Designing an antibody Fv against an EthD domain-containing protein

The target is an EthD domain-containing protein from an Acidobacteriota bacterium, and the sequence may be one domain of it. The site spans two helical stretches, the neighboring loops and a short piece of strand.

Target sequence: MCYNHEKNNGGNIMYVIRNVFKCKPGKAKAAIDKFKAAHALMSDMNLGERILVDEVASFWTVVVEVTVDDLAAFGQAMQDRGSREDVQSAMSGYMDLVDSGYREVFRVA

Starting antibody: VH: QVQLQESGAEVMKPGASVKISCKATGYNLKNYGMEWMKQRPGGGLEYIGEIIPQYDLTYYNEKFKGKATFTADTSSNTAYMQLSSLTSEDSAVYYCARLYNSVYYWGQGTTLTVSS VL: DIELTQSPATLSVTPGDSVSLSCRASQSVKKYLHWYQQKSHEPPRLLIKYASTSESGIPSRFSGSGSGTDFTLSINSVETEDFGMYFCGQRYKRASTFGGGTKLEIK

Predicted structure:
């Protein structure tokens, strides 16, 4: 059955941002611990992010997912967060745990 | 519409405990944290700490460790702060607050008076 | 903890005057310094975020400047509704901290 879909006008659009990390064998837990530590810092970092792991997917996959209504504001917040000394310390060494990754952005229908 | 509604004013005796609630509407508390702040009459704001339900994490300003305890009930979308061993120094207005999608939302404040 | 020192503690002015409020941090908070206005019996109202970015709906007479440790809130041509308390707050490092406030009052 087909629905009639209303066009999004931009004022109520929500986006789901998925940062997918393909971790090295056995290193997903360590990566998750670093992501959690970084996400627990300061109120401006509390973006409603959640961490997912592979249930039925490539082994050792970690996804950091957030839903936002303003992609530009989110991008600015991520730049600001990444420049903080305490976030950098919490994330120290994470690249040694990850082989590759990619970002996906979806619009909520 | 995002709104934070705090519980009503409290008058307590020294030594008692009190639990202040903050009900969130317009967003899912589980996915966002909640901050708590104290303001004594004529004074500035003090950050007490925050609860981040998604990660089961709490952070307490060192000044309030042992004084404040945060919990959240995601089924009722309500955050709580318990203050223990009350003294006259705990008399203040208490705010819950949350940054949500680049907008900062505040509860209306809960006045706590501790007197004998 | 990062201590924020606001000065002056009280600023008595006549409507139409222009004023500057100071906030000094004990260590760098980069641009993660926000300014709040608070009227009696109300929660704080965000005026300026990230040192210099005005919040939506804030009159243009309010502006912020500075970075690092020294920050200024400027009010060009104070209006009667501007009297009240002004706080700076940092959200660079935990614990978040606030200044002691500057009271803006009528002369």
């Amino acid at each position: 059955m087909c629905y009639n879909h209303e066009k999004n006008n931009g004022g109520n659009i929500m986006y789901v941002i998925r940062n997918v990390f393909k971790c090295k064998p056995g290193k997903a837990k360590a990566a998750i611990d670093k992501f959690k530590a970084a996400h627990a810092l300061m109120s401006d970092m509390n973006l409603g992010e959640r961490i997912l792991v592979d249930e039925v997917a490539s082994f050792w996959t970690v996804v950091v997912e957030v839903t936002v209504d303003d992609l530009a504001a989110f991008g600015q917040a991520m730049q600001d967060r990444g420049s903080r000394e305490d976030v950098q310390s919490a994330m120290s060494g994470y690249m040694d745990l990850v082989d590759s990754g990619y970002r996906e952005v979806f619009r909520v229908a | 519409q995002v709104q934070l509604q705090e519980s009503g004013a409290e008058v307590m005796k020294p030594g008692a405990s009190v639990k202040i609630s903050c009900k969130a509407t317009g967003y899912n508390l589980k996915n966002y944290g909640m901050e708590w702040m104290k303001q004594r009459p004529g004074g500035g704001l003090e950050y007490i700490g925050e609860i981040i339900p998604q990660y089961d994490l709490t952070y307490y300003n060192e000044k309030f460790k042992g004084k404040a305890t945060f919990t959240a009930d995601t089924s009722s979308n309500t955050a709580y702060m318990q203050l223990s061993s009350l003294t006259s120094e705990d008399s203040a207005v208490y705010y819950c607050a949350r940054l949500y999608n680049s907008v900062y939302y505040w509860g209306q404040g809960t006045t706590l008076t501790v007197s004998s | 903890d990062i201590e924020l020192t606001q000065s002056p503690a009280t600023l008595s002015v006549t409507p139409g005057d222009s004023v500057s409020l100071s906030c000094r941090a004990s260590q760098s908070v980069k641009k993660y310094l926000h300014w709040y206005q608070q009227k009696s019996h109300e929660p704080p109202r965000l005026l300026i975020k990230y040192a210099s970015t005005s919040e939506s709906g804030i009159p243009s007479r309010f502006s912020g400047s500075g970075s690092g440790t020294d920050f200024t809130l400027s009010i060009n041509s104070v209006e009667t509704e501007d009297f009240g308390m002004y706080f700076c707050g940092q959200r660079y490092k935990r614990a978040s901290t606030f200044g002691g406030g500057t009271k803006l009052e009528i002369k």

Numbering is sequential along each chain. Antibody residues are labeled heavy or light, and all others belong to the target. Every structure and binding effect here is computed, and none has been measured. Each mutant is compared with the parent, the best design up to that point.

The first mutant is heavy Q54→P in CDR-H2, and its predicted effect is negative. The glutamine lies against G48, E49 and R50, where a target loop runs into a strand. With proline, the complex cannot be modelled reliably. Losing a flexible polar side chain or constraining the backbone could be responsible.

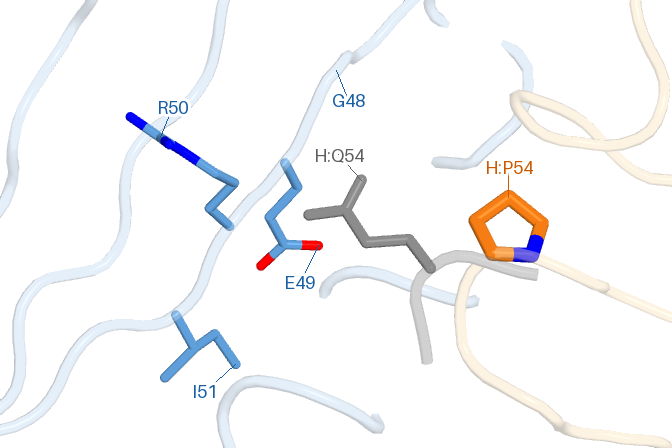
Heavy Q54→P near G48, E49, R50 and I51, with the old side chain gray, the new one orange and target residues blue. The close-ups each come from a single predicted structure, whose polar contacts are dashed; the text goes by what most predictions agree on, which may be fewer bonds.

Light Y92→R in CDR-L3 has a negative predicted effect. The tyrosine rests on R84 and hydrogen-bonds to it through its own backbone. The mutant's placement is uncertain, but swapping a ring for a positive charge beside R84 may introduce repulsion.

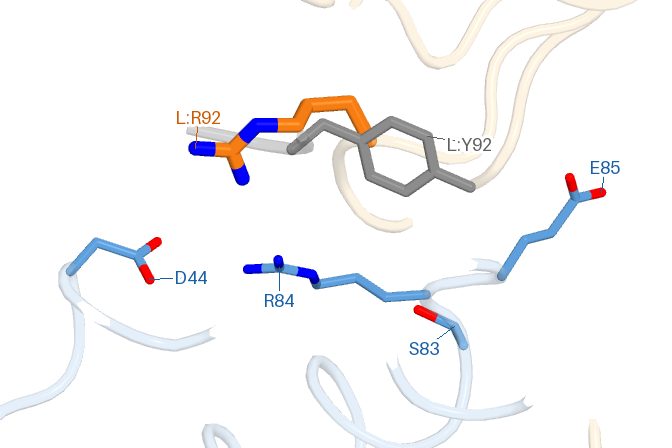
Light Y92→R near D44, S83, R84 and E85.

For heavy Q54→Y, the prediction is negative. No dependable binding arrangement emerges to replace the glutamine's contacts with G48, E49 and R50. A bulky ring may fit this spot less well than a slender polar chain.

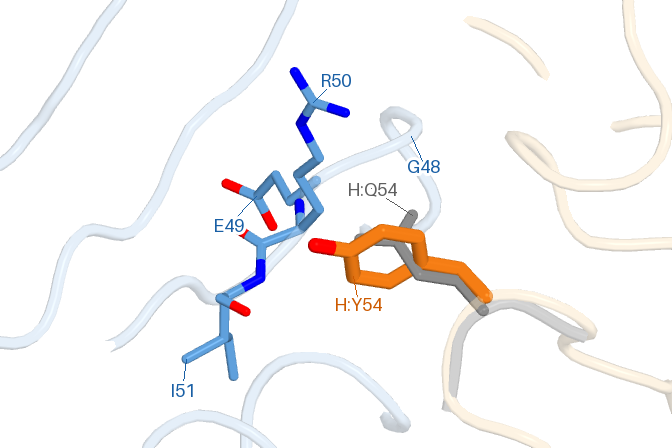
Heavy Q54→Y, laid onto the parent's pose, near G48, E49, R50 and I51.

Combining heavy Y55→R with light Y92→L gives a negative predicted effect. In the parent, heavy Y55 in CDR-H2 touches H39, E49 and I51 and hydrogen-bonds to the E49 backbone, while light Y92 lies on R84. The mutant lacks both rings and has no reliable placement, so the cost cannot be assigned to either change.

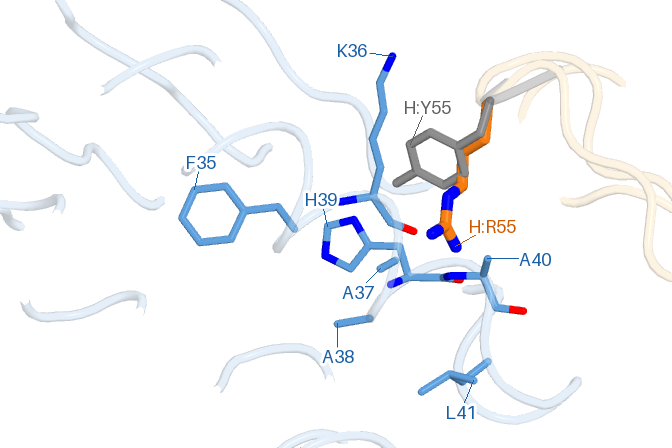
Heavy Y55→R, laid onto the parent's pose, beside the target stretch from F35 to L41.

Heavy I52→F in CDR-H2 together with heavy S102→D in CDR-H3 has a large positive predicted effect. The isoleucine only grazes H39 and N46, whereas the phenylalanine sits against H39, A40 and S43. The serine has no lasting contact, while the aspartate forms a salt bridge with R81.

The antibody also shifts. Heavy Y32 moves from L47 to N46 and light K31 reaches D80, while hydrogen bonds from light Y92 to R84 and from light R94 to A40 are lost. Fuller packing and the new charge pair are both plausible contributors, but neither change is tested alone. This mutant becomes the parent.

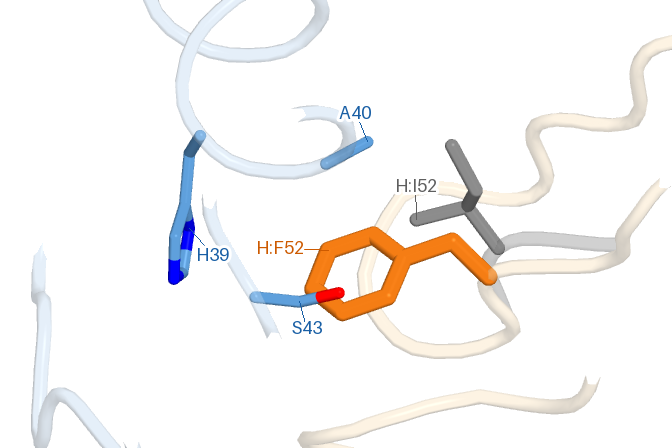
Heavy I52→F near H39, A40 and S43, with the old antibody laid onto the new pose.

With light K93→N in CDR-L3, the predicted effect is negative. Both side chains touch E85, so the local contacts explain little, although removing a positive charge near a glutamate could weaken attraction. Elsewhere, light Y50 leaves D80, heavy Y32 rearranges around S43 and N46, and heavy Y55 gains a hydrogen bond to E49.

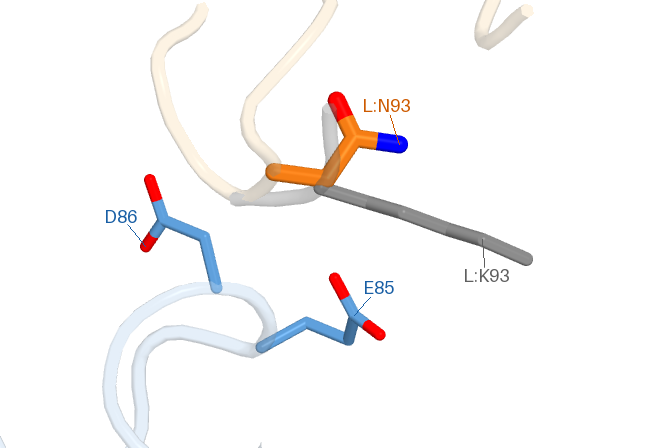
Light K93→N near E85 and D86.

Heavy Q54→K is predicted to have a positive effect. In the current parent, the glutamine only brushes H39 and E49. Lysine forms a salt bridge with E49 and a hydrogen bond to its backbone, and neighboring heavy Y55 turns its contacts from H39 to E49. A flexible, positive side chain seems to suit this acidic spot, offering a charge pair that proline and tyrosine cannot, though those were tried in the starting design. The lysine is carried forward.

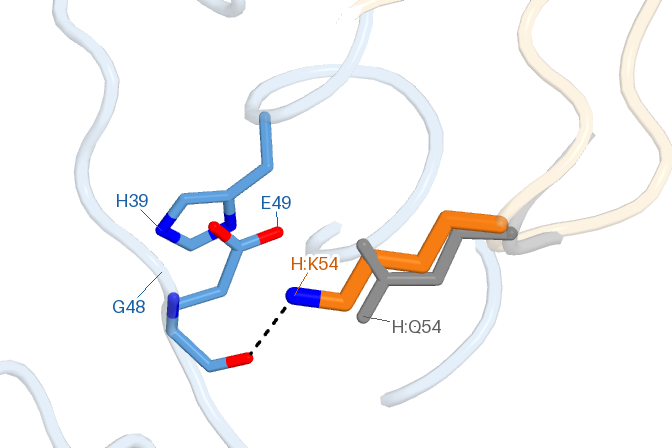
Heavy Q54→K near H39, G48 and E49.

Pairing heavy L99→A in CDR-H3 with light K31→P in CDR-L1 produces a strongly negative predicted effect. The leucine rests against D44, and the lysine lies along D80 and forms a salt bridge with it. Neither replacement keeps a stable contact. The antibody shifts, with heavy F52 losing A40 and heavy Y55 losing K36 and E49. Removing supports on both chains probably unsettles the interface, but their separate contributions are unknown.

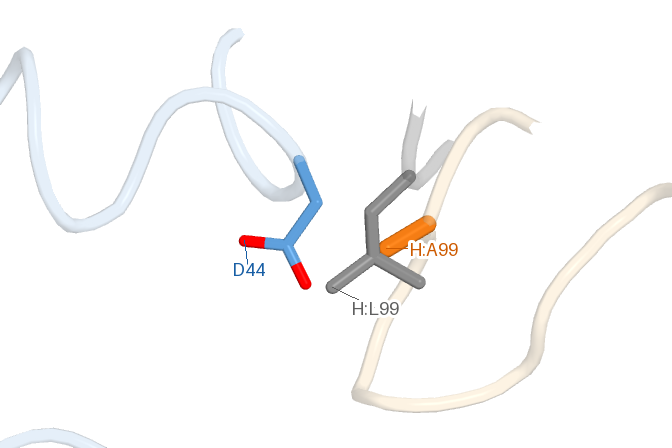
Heavy L99→A near D44.

The predicted effect of light Y32→F in CDR-L1 is neutral, and the parent stays. Tyrosine lies against D80, S83 and R84 and hydrogen-bonds to the backbones of D80 and S83. Phenylalanine keeps the packing without those bonds, suggesting that the hydroxyl is dispensable. Contacts from heavy Y100 to N46 and light Y50 to D80 also disappear at no evident cost.

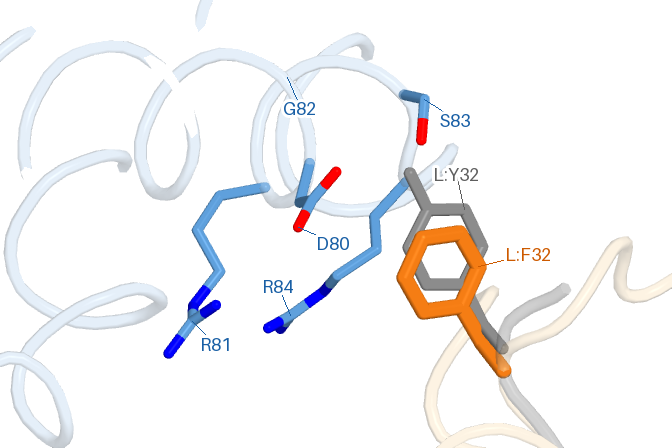
Light Y32→F beside the target stretch from D80 to R84.

Light Y32→L has a large negative predicted effect. Of the tyrosine's three partners, leucine reaches only R84. Light K31 also loses its packing and salt bridge with D80, and light Y50 loses D80 too. Taken with the phenylalanine result, this suggests that a broad, flat ring is needed to cover the patch and keep neighboring residues engaged.

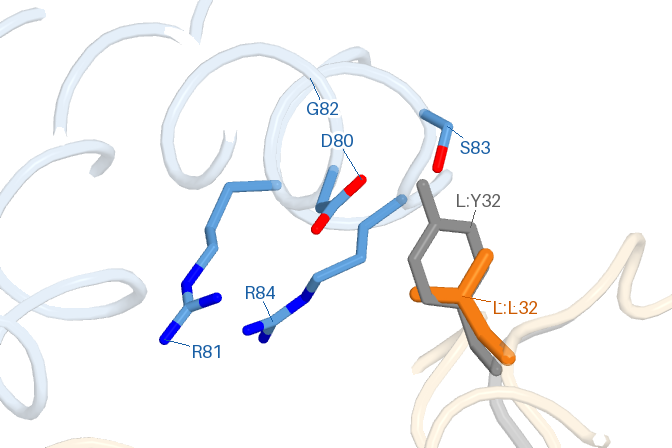
Light Y32→L beside the target stretch from D80 to R84.

For light Y50→F in CDR-L2 plus light R94→A in CDR-L3, the effect is predicted to be negative. The tyrosine's contact with D80 fades to a glancing touch of D80 and R81. The arginine rests on L41, whereas alanine merely skims D86, and heavy Y100 also loses N46. Thinner packing may account for the result, but the two changes cannot be separated.

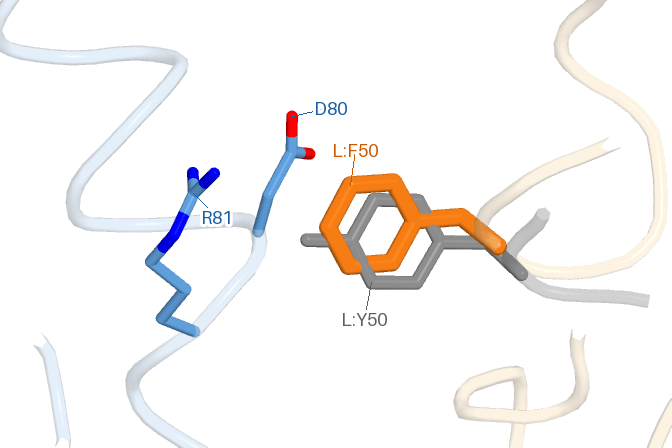
Light Y50→F near D80 and R81.

Heavy L57→K in CDR-H2 with heavy Y100→T in CDR-H3 is strongly negative in the prediction. In the parent, the leucine lies against K36, and the tyrosine hydrogen-bonds to N4 and N46 and rests on N46. The mutant cannot be placed with confidence. Lysine might repel K36, and threonine may be too short to reach the asparagines, so either or both could be at fault.

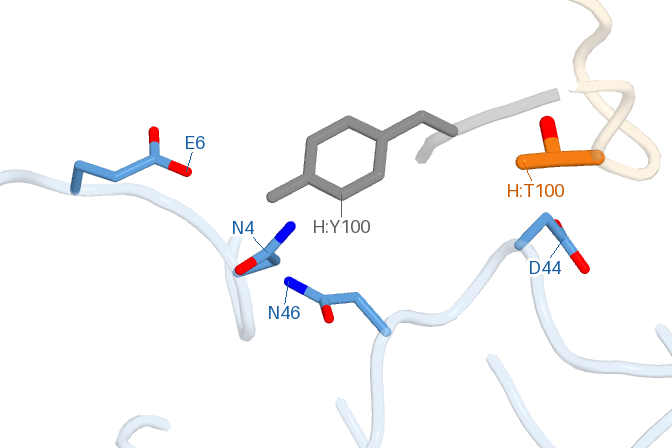
Heavy Y100→T, laid onto the parent's pose, near N4, E6, D44 and N46.

Heavy G33→T in CDR-H1 brings a positive predicted effect. Glycine makes no persistent contact. Threonine hydrogen-bonds to the A40 backbone and bonds to S43 through both its side chain and its backbone. Heavy Y32 also settles against S43 and D44, and heavy N101 gains a backbone hydrogen bond to D44. A small hydroxyl-bearing side chain appears to fit where the target helix gives way to a loop. This mutant is the new parent.

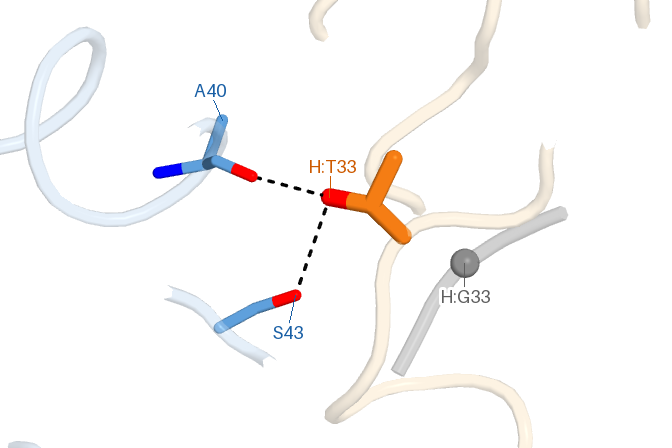
Heavy G33→T near A40 and S43.

With light Y92→F, the predicted effect is negligible, and the tyrosine is retained. Both rings lie against R84 and E85, and both residues make backbone-to-backbone hydrogen bonds with E85 and D86. The hydroxyl seems to add little. The earlier arginine and leucine mutants are consistent with a preference for a ring, although leucine was never tried alone.

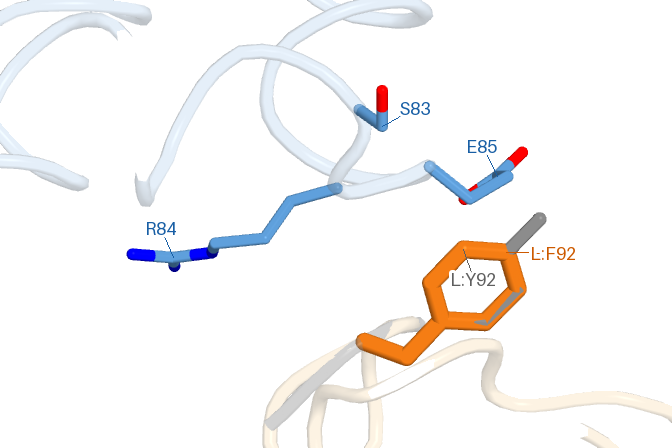
Light Y92→F near S83, R84 and E85.

Light Y50→E is neutral in its predicted effect and is not carried forward. It replaces packing on D80 with a negative charge close to that aspartate. Light Y32 gains a hydrogen bond to D80 but loses contacts with R81 and the S83 backbone, and light K31 no longer lies against D80. The contacts do not explain why the like charges are tolerated.

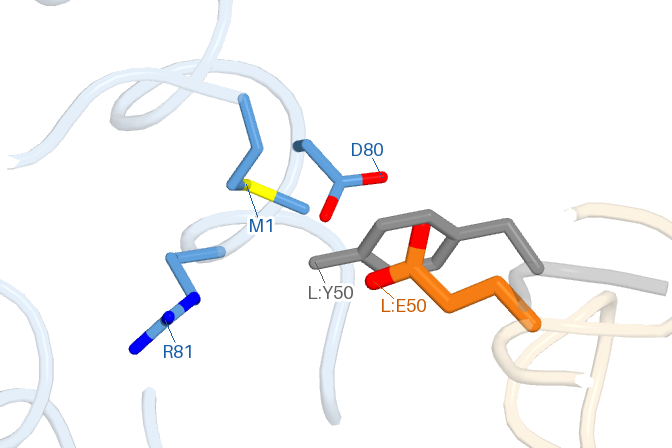
Light Y50→E near M1, D80 and R81.

The best design carries heavy G33→T, I52→F, Q54→K and S102→D, with the light chain unchanged. Its predicted binding is far better than that of the start, and its interface is modelled with confidence.

Final antibody: VH: QVQLQESGAEVMKPGASVKISCKATGYNLKNYTMEWMKQRPGGGLEYIGEIFPKYDLTYYNEKFKGKATFTADTSSNTAYMQLSSLTSEDSAVYYCARLYNDVYYWGQGTTLTVSS VL: DIELTQSPATLSVTPGDSVSLSCRASQSVKKYLHWYQQKSHEPPRLLIKYASTSESGIPSRFSGSGSGTDFTLSINSVETEDFGMYFCGQRYKRASTFGGGTKLEIK

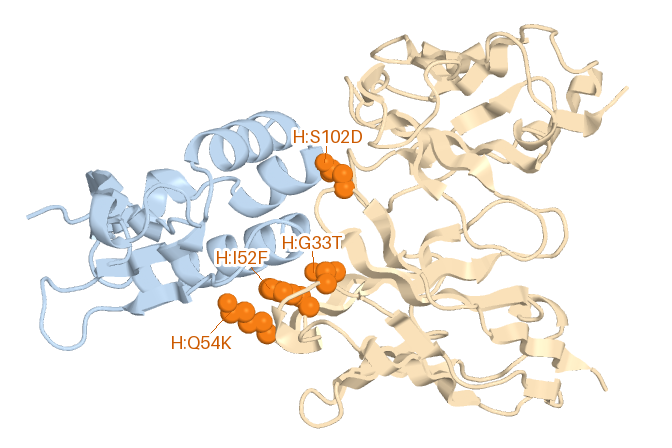
The final complex, with the target pale blue, the antibody pale orange and the side chains that differ from the start as orange spheres.

Along the target's K36 to E49 stretch, the predictions favor a small hydrogen-bonding side chain at heavy 33 for A40 and S43, and a flexible positive one at heavy 54 for E49. They also favor, as a pair, an aromatic ring at heavy 52 against H39, A40 and S43 and an acid at heavy 102 reaching R81. Heavy Y55 and L57 cover K36, and heavy L99 covers D44. These, along with heavy Y100, are worth keeping, though each was changed only in combination.

Along D80 to D86, the predictions favor aromatic rings at light 32 and 92, with the hydroxyl optional, and lysine at light 93 beside E85. Light K31 at D80 and light R94 at L41 also look worth keeping, again on paired evidence, while light 50 tolerates glutamate. They disfavor leucine at light 32, arginine at light 92, asparagine at light 93, and proline or tyrosine at heavy 54.